Designing a minibinder against a cyanobacterial nitrate reductase chaperone

The target is a nitrate reductase molybdenum cofactor assembly chaperone from an unclassified member of the Cyanobacteriota, and the sequence used may represent a single domain of it.

Target sequence: MNTALNTASLPTRLSHLLDYPSHQTSELVQDTLIYLKDKHPNMVELFEPFAQTVATMSISELQEAYTRVFDFSQETALEIGWHLYGEDYSRGAFLAKMREALSTHGVPEAGELPDHMTTMLLLLEKQDPESNQALVETVMQPAVSKIVEGLVKKESPYLALITTIQQALKLYALGALESGGGRF

The binder is a minibinder of 92 residues with this starting sequence: MVKFTKESLKDFRKLSEIVKKLEDAAETRSEDGDDGDEYVFDPENVKKVVELAKELKELASQNPDIKEAFERFKNSLKKSAEDLGLEEYVDL

The site is largely helical and draws on two stretches of the target. One runs from Y85 to T104 and includes a loop bearing the acidic E87 and D88, while the other runs from Q127 to V139. The starting binder meets them with its N-terminal loop and its first and third helices. All structures and outcomes described here are computed predictions, and none has been confirmed by experiment.

Each variant is built from the best design so far and compared with it, and its swaps are carried forward only if it ranks higher. Swaps always refer to binder residues.

The first variant combines K3M and L9F. Binder K3 forms a salt bridge with target D128 and a backbone hydrogen bond to K97, while L9 lies against target F94, A134, L135, T138 and V139 and bonds to Y85 through its backbone. Predicted binding is far weaker, and the starting design stays. No reliable pose emerges, so the new contacts are unknown. Phenylalanine may be too bulky for the hollow that leucine fills, but the loss of the lysine's charge could also contribute.

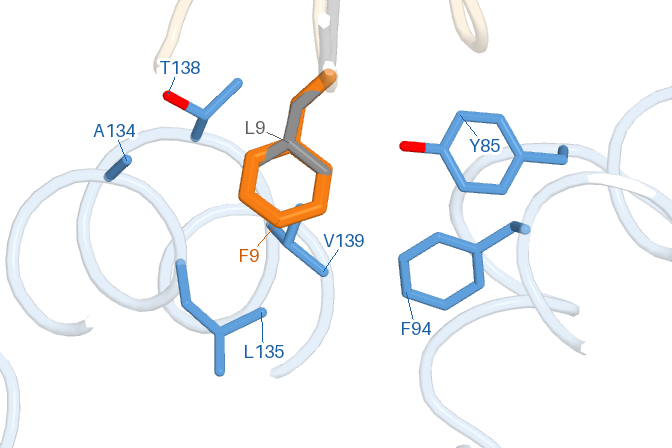
L9F beside target Y85, F94, A134, L135, T138 and V139, with the old side chain in gray, the new one in orange and target residues in blue. These views use one predicted model apiece and draw its polar contacts as dashes; a bond that most other predictions lack is treated as absent in the text.

Next come R13Q and L22I. Binder R13 rests against target L84 and Y85, and L22 has no lasting contact with the target. The variant is predicted to bind better and becomes the best design so far. Q13 keeps the contact with Y85, and elsewhere binder K10 reaches target T138 and the backbone of S16 bonds to target S90. The first helix may sit a little differently, though neither swap can be credited alone.

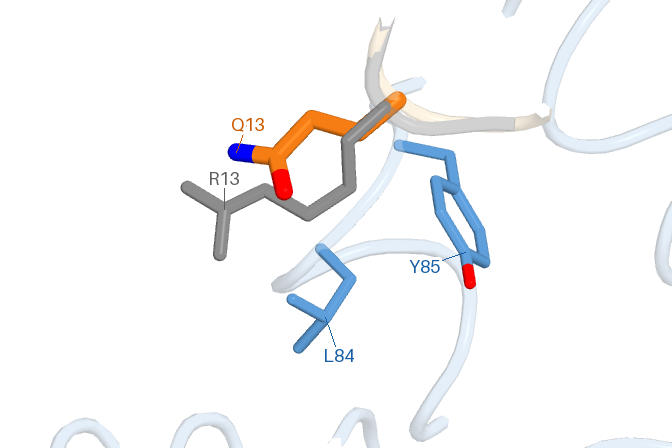
R13Q with target L84 and Y85.

L15F and S16A alter neighboring positions in that helix. Binder L15 touches target Y89 and S90, while S16 makes hydrogen bonds to target D88, S90 and the backbone of Y85. Predicted binding is stronger, and both swaps are kept. F15 lies on S90, A16 lies on Y85, and binder F12 gains contact with S90 while leaving K97. Closer nonpolar packing, perhaps helped by alanine's preference for helices, appears to outweigh the lost hydrogen bonds.

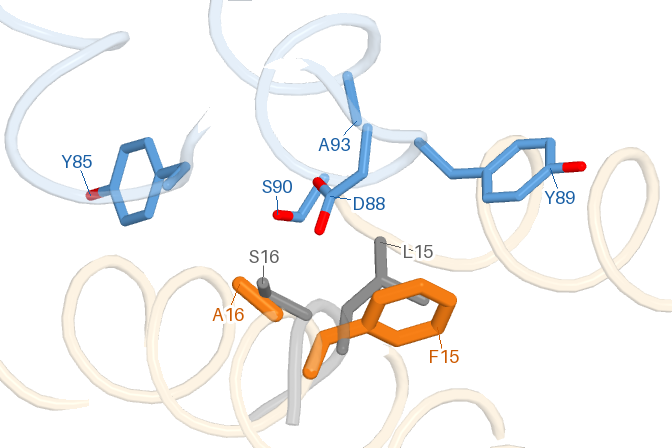
S16A and L15F near target Y85, D88, Y89, S90 and A93.

The following variant carries K10R, A25L and K79R. Binder K10 only grazes target T138, and the other positions make no consistent contact. The ranking is essentially unchanged. R10 grazes T138 just as lysine does, and L25 and R79 stay clear of the target, so the interface has probably changed little.

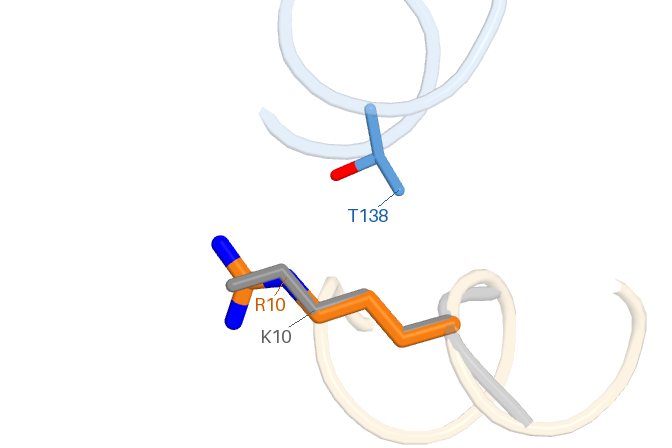
K10R beside target T138.

F12H, D65V and R72K all fall within the interface. Binder F12 sits among target Y85, S90, A93 and F94, D65 forms a salt bridge with target K97, and R72 lies against target Y89. This variant ranks far lower. H12 retains most of the neighbors and hydrogen bonds to the backbone of S90, K72 still meets Y89, and V65 merely brushes A93. A more polar ring in a hydrophobic patch and the loss of K97's charge partner are both plausible causes, and they cannot be separated here.

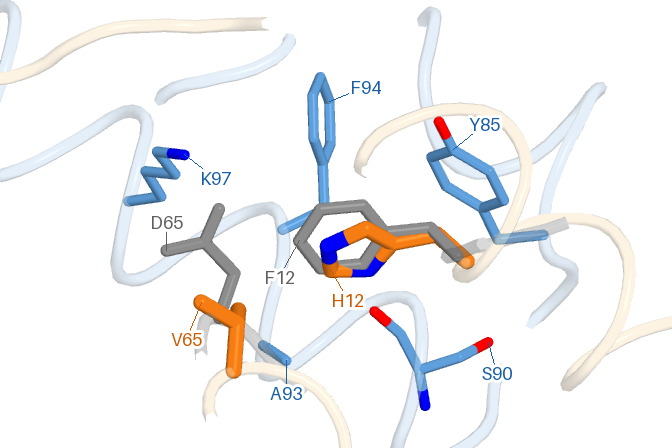
F12H and D65V among target Y85, S90, A93, F94 and K97.

Another variant brings together V19N, D37R and L59I. Binder V19 makes only glancing contact with target D88, while D37, in a loop, and L59, in the second helix, make none that persists. Predicted binding is stronger, making this the best design so far. N19 hydrogen bonds to D88, and R37 bonds to the backbone of target E87, lies against Y89 and bonds to it through its own backbone. I59 remains away from the target. The acidic target loop probably suits hydrogen bond donors and a positive charge better than valine and aspartate, although no swap is isolated.

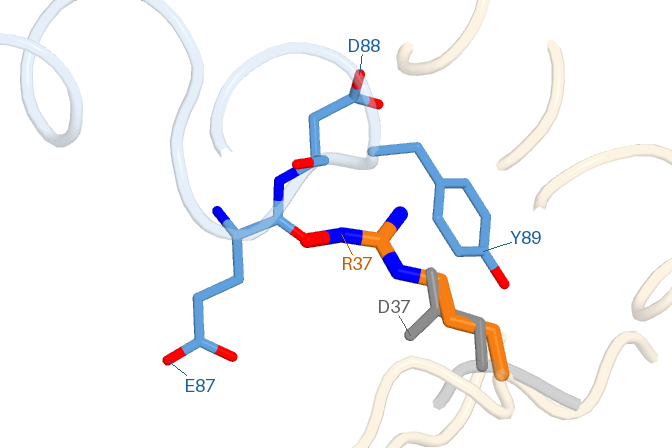
D37R with target E87, D88 and Y89.

F41Y and L84Q change binder residues that have no regular contact with the target. The variant ranks about the same. Neither new side chain engages the target, and although binder R37 loses its packing on target Y89 and S76 its hydrogen bond to it, these losses seem to cost little.

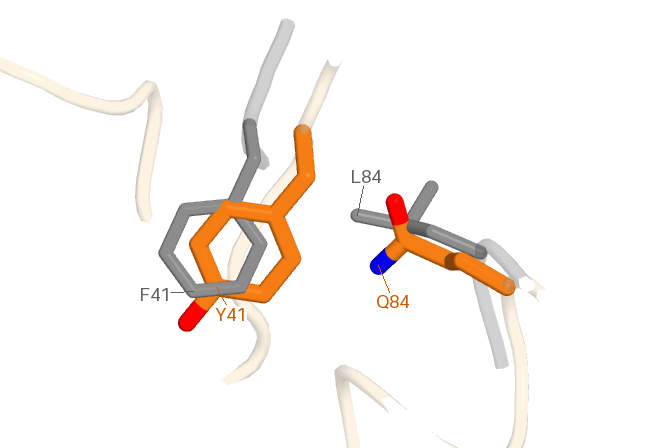
F41Y and L84Q, with no target residue near enough to be drawn.

R29V is then paired with S76A. Binder R29 lies outside the interface, whereas S76 hydrogen bonds to target Y89. Predicted binding holds level. V29 makes no contact and A76 only skims Y89, which again suggests that this hydrogen bond is dispensable.

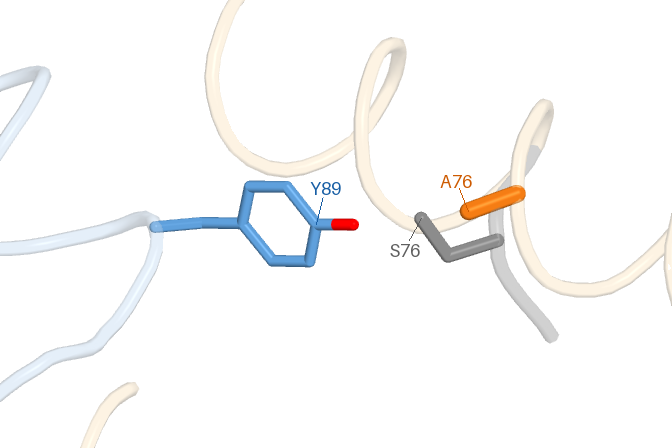
S76A beside target Y89.

T5V and K6P lie where the first helix begins. Binder T5 brushes target A134, and K6 rests on A134 and forms a salt bridge with E137. There is no appreciable change in rank. V5 and P6 preserve the contacts with A134, but the salt bridge is gone. That charge pair may add little, and proline is generally well tolerated at the start of a helix.

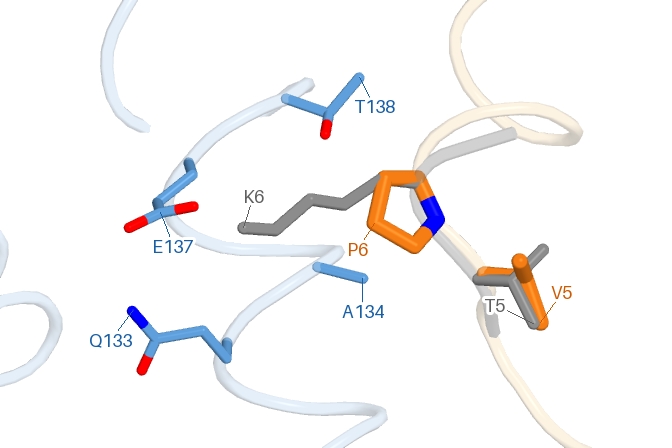
K6P and T5V near target Q133, A134, E137 and T138.

K10R returns alongside T28E and R72E. Binder K10 is at the fringe of target T138, T28 is off the interface, and R72 lies on target Y89. The variant is predicted to bind about as well as before. R10 stays marginal, E28 makes no contact, and E72 still lies on Y89 despite the reversed charge. The tyrosine probably meets the carbon portion of the side chain, whatever its tip.

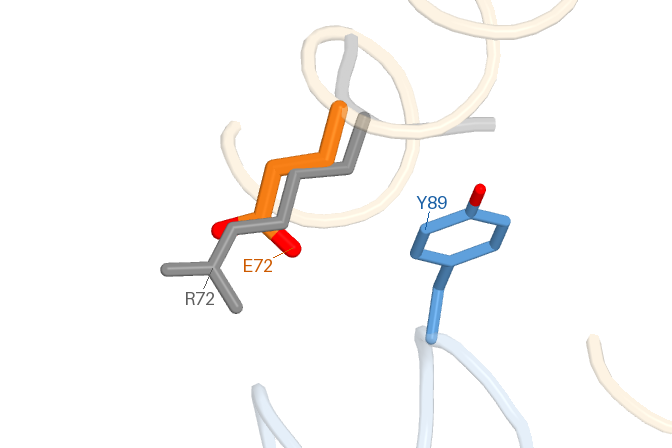
R72E against target Y89.

S8T, A25L and D91V involve no binder residue in sustained contact with the target. The ranking stays level. The replacements make no such contact either, so their added nonpolar surface presumably has nothing on the target to meet.

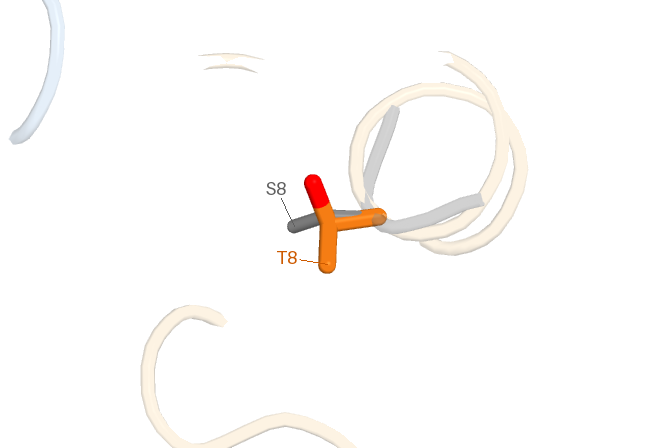
S8T, with no target residue close enough to appear.

In a further variant, M1S and D35L accompany R72E. Binder M1 is free of the target, D35 just reaches target Y89, and R72 rests on the same tyrosine. Predicted binding is again similar. S1 and L35 make no lasting contact and E72 keeps its place on Y89, supporting the view that charge matters little at position 72.

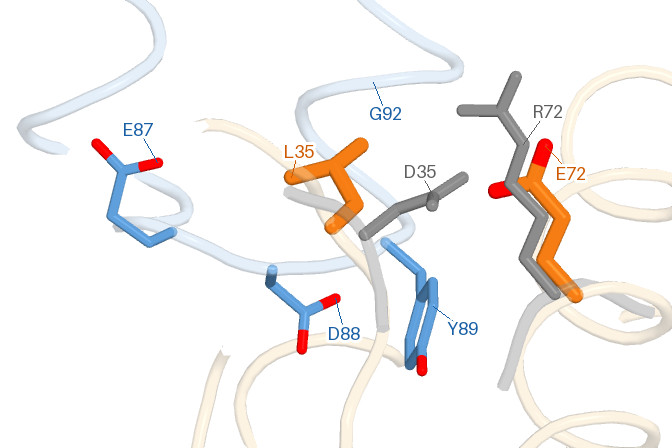
R72E and D35L near target E87, D88, Y89 and G92.

K3H is combined with Q13M. Binder K3 pairs with target D128 and bonds to K97 through its backbone, while Q13 touches target Y85. The variant ranks neither higher nor lower. H3 keeps the backbone bond but gives up D128, and M13 shifts to target L84. The salt bridge thus seems expendable, which points toward L9F as the likelier problem in the first variant, although methionine at position 3 is never tested alone.

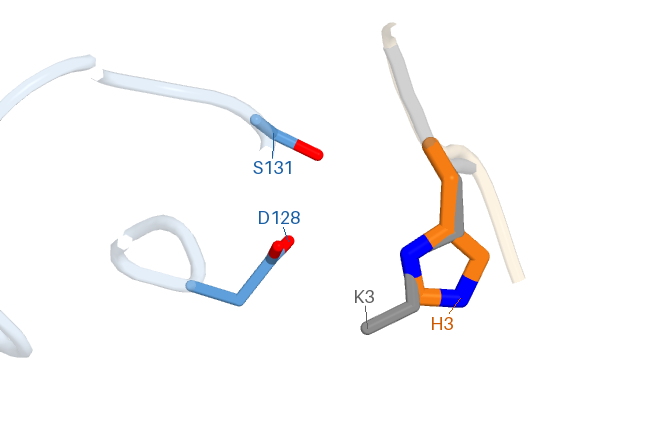
K3H with target D128 and S131.

Q13R and R72L follow, replacing the binder residues that lie on target Y85 and Y89, respectively. Predicted binding is little changed. L72 still covers Y89, while R13 comes near the like charge of target K146. Since arginine can return here without evident cost, the contacts leave the earlier gain from R13Q and L22I largely unexplained.

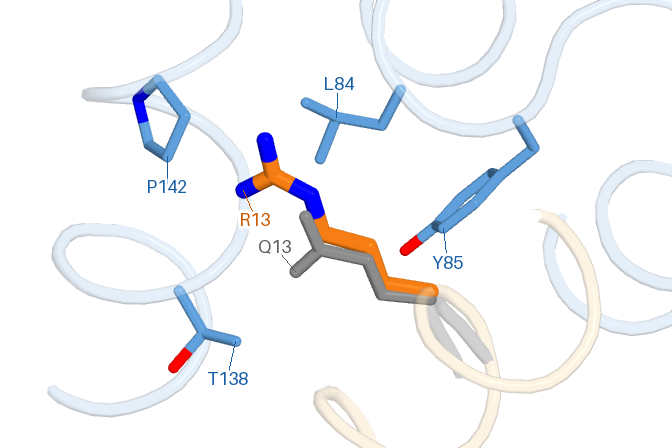
Q13R near target L84, Y85, T138 and P142.

F4I and F15S each replace an aromatic ring. Binder F4 nestles among target K97, M98, A101, Q127, S131 and L135, and F15 lies on target S90. The variant is predicted to bind far worse. I4 keeps its backbone bond to S131 but touches only M98 and S131. S15 hydrogen bonds to S90, while binder F12 loses its hold on that residue. An underfilled pocket at position 4 is a likely cause, though reduced packing at position 15 may share the blame.

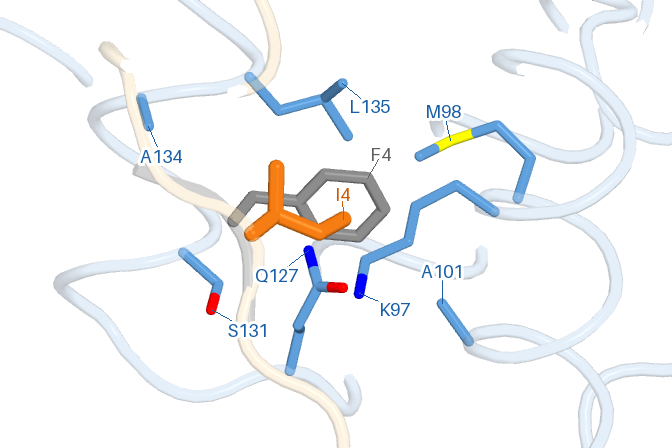
F4I among target K97, M98, A101, Q127, S131, A134 and L135.

Q13M appears again with A16Y and R37K. Binder Q13 touches target Y85, A16 touches Y85 and D88, and R37 engages E87 and Y89. The ranking is comparable. M13 meets L84 and Y85, Y16 keeps alanine's neighbors and adds a backbone bond to S90, and K37 forms a salt bridge with D88 while holding Y89. Binder N19 loses its bond to D88 and F12 its packing on S90, so gains and losses may cancel. Position 16 apparently has room for a large ring.

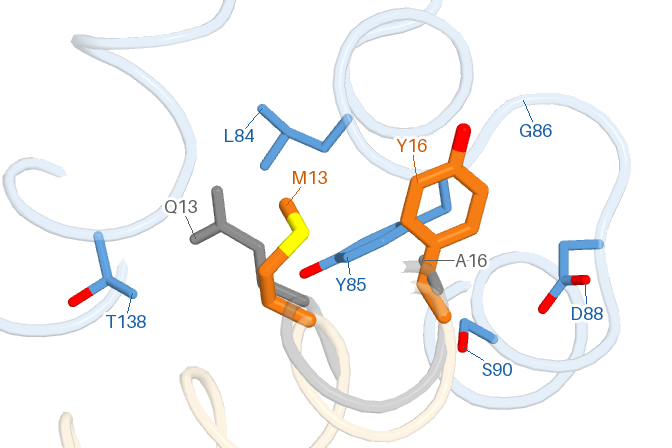
A16Y and Q13M near target L84, Y85, G86, D88, S90 and T138.

F15N is tried with G36R. Binder F15 lies on target S90, and G36 barely reaches target Y89. Predicted binding is weaker. N15 only skims S90 and A93, R36 makes no lasting contact, and binder F12 again loses S90. As with serine, a small polar residue at position 15 seems to loosen the local packing, although replacing a flexible loop glycine could also matter.

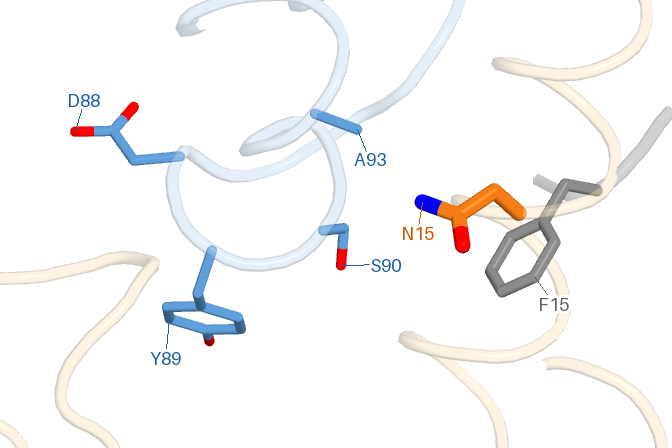
F15N near target D88, Y89, S90 and A93.

The best design overall carries R13Q, L15F, S16A, V19N, L22I, D37R and L59I. It ranks far higher than the starting design, and its interface is predicted with confidence.

Final sequence: MVKFTKESLKDFQKFAEINKKIEDAAETRSEDGDDGREYVFDPENVKKVVELAKELKEIASQNPDIKEAFERFKNSLKKSAEDLGLEEYVDL

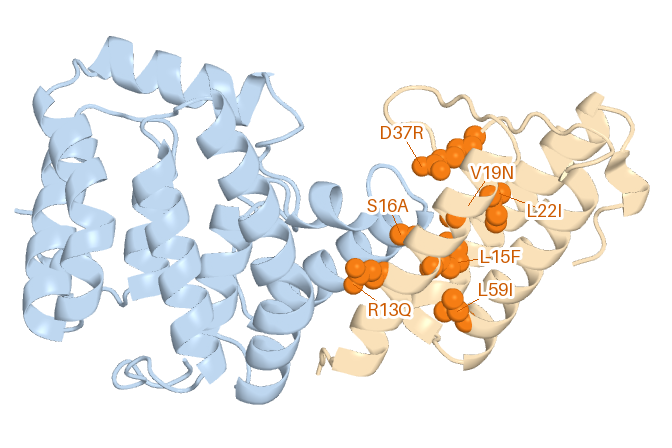
The final complex, with the target in pale blue, the binder in pale orange and side chains that differ from the start as orange spheres.

For this target, the predictions favor a hydrophobic core made of binder F4 in the pocket by target M98, A101 and L135, binder L9 against F94, L135 and V139, and binder F12 against Y85, A93 and F94. Around it, they favor a large nonpolar residue at position 15 over target S90, alanine or tyrosine at 16, and an acid at 65 opposite target K97. The target's acidic loop appears best served by a hydrogen bond donor such as asparagine at 19 and arginine or lysine at 37. Binder positions 13 and 72 accept varied side chains, and the salt bridges from 3 and 6 and the hydrogen bond from 76 seem optional. Because every variant contains several swaps, these assignments remain inferences. The changes to avoid are those that accompany weaker predicted binding: a smaller side chain at 4, a bulkier one at 9, polar residues at 12 or 15, and loss of the negative charge at 65.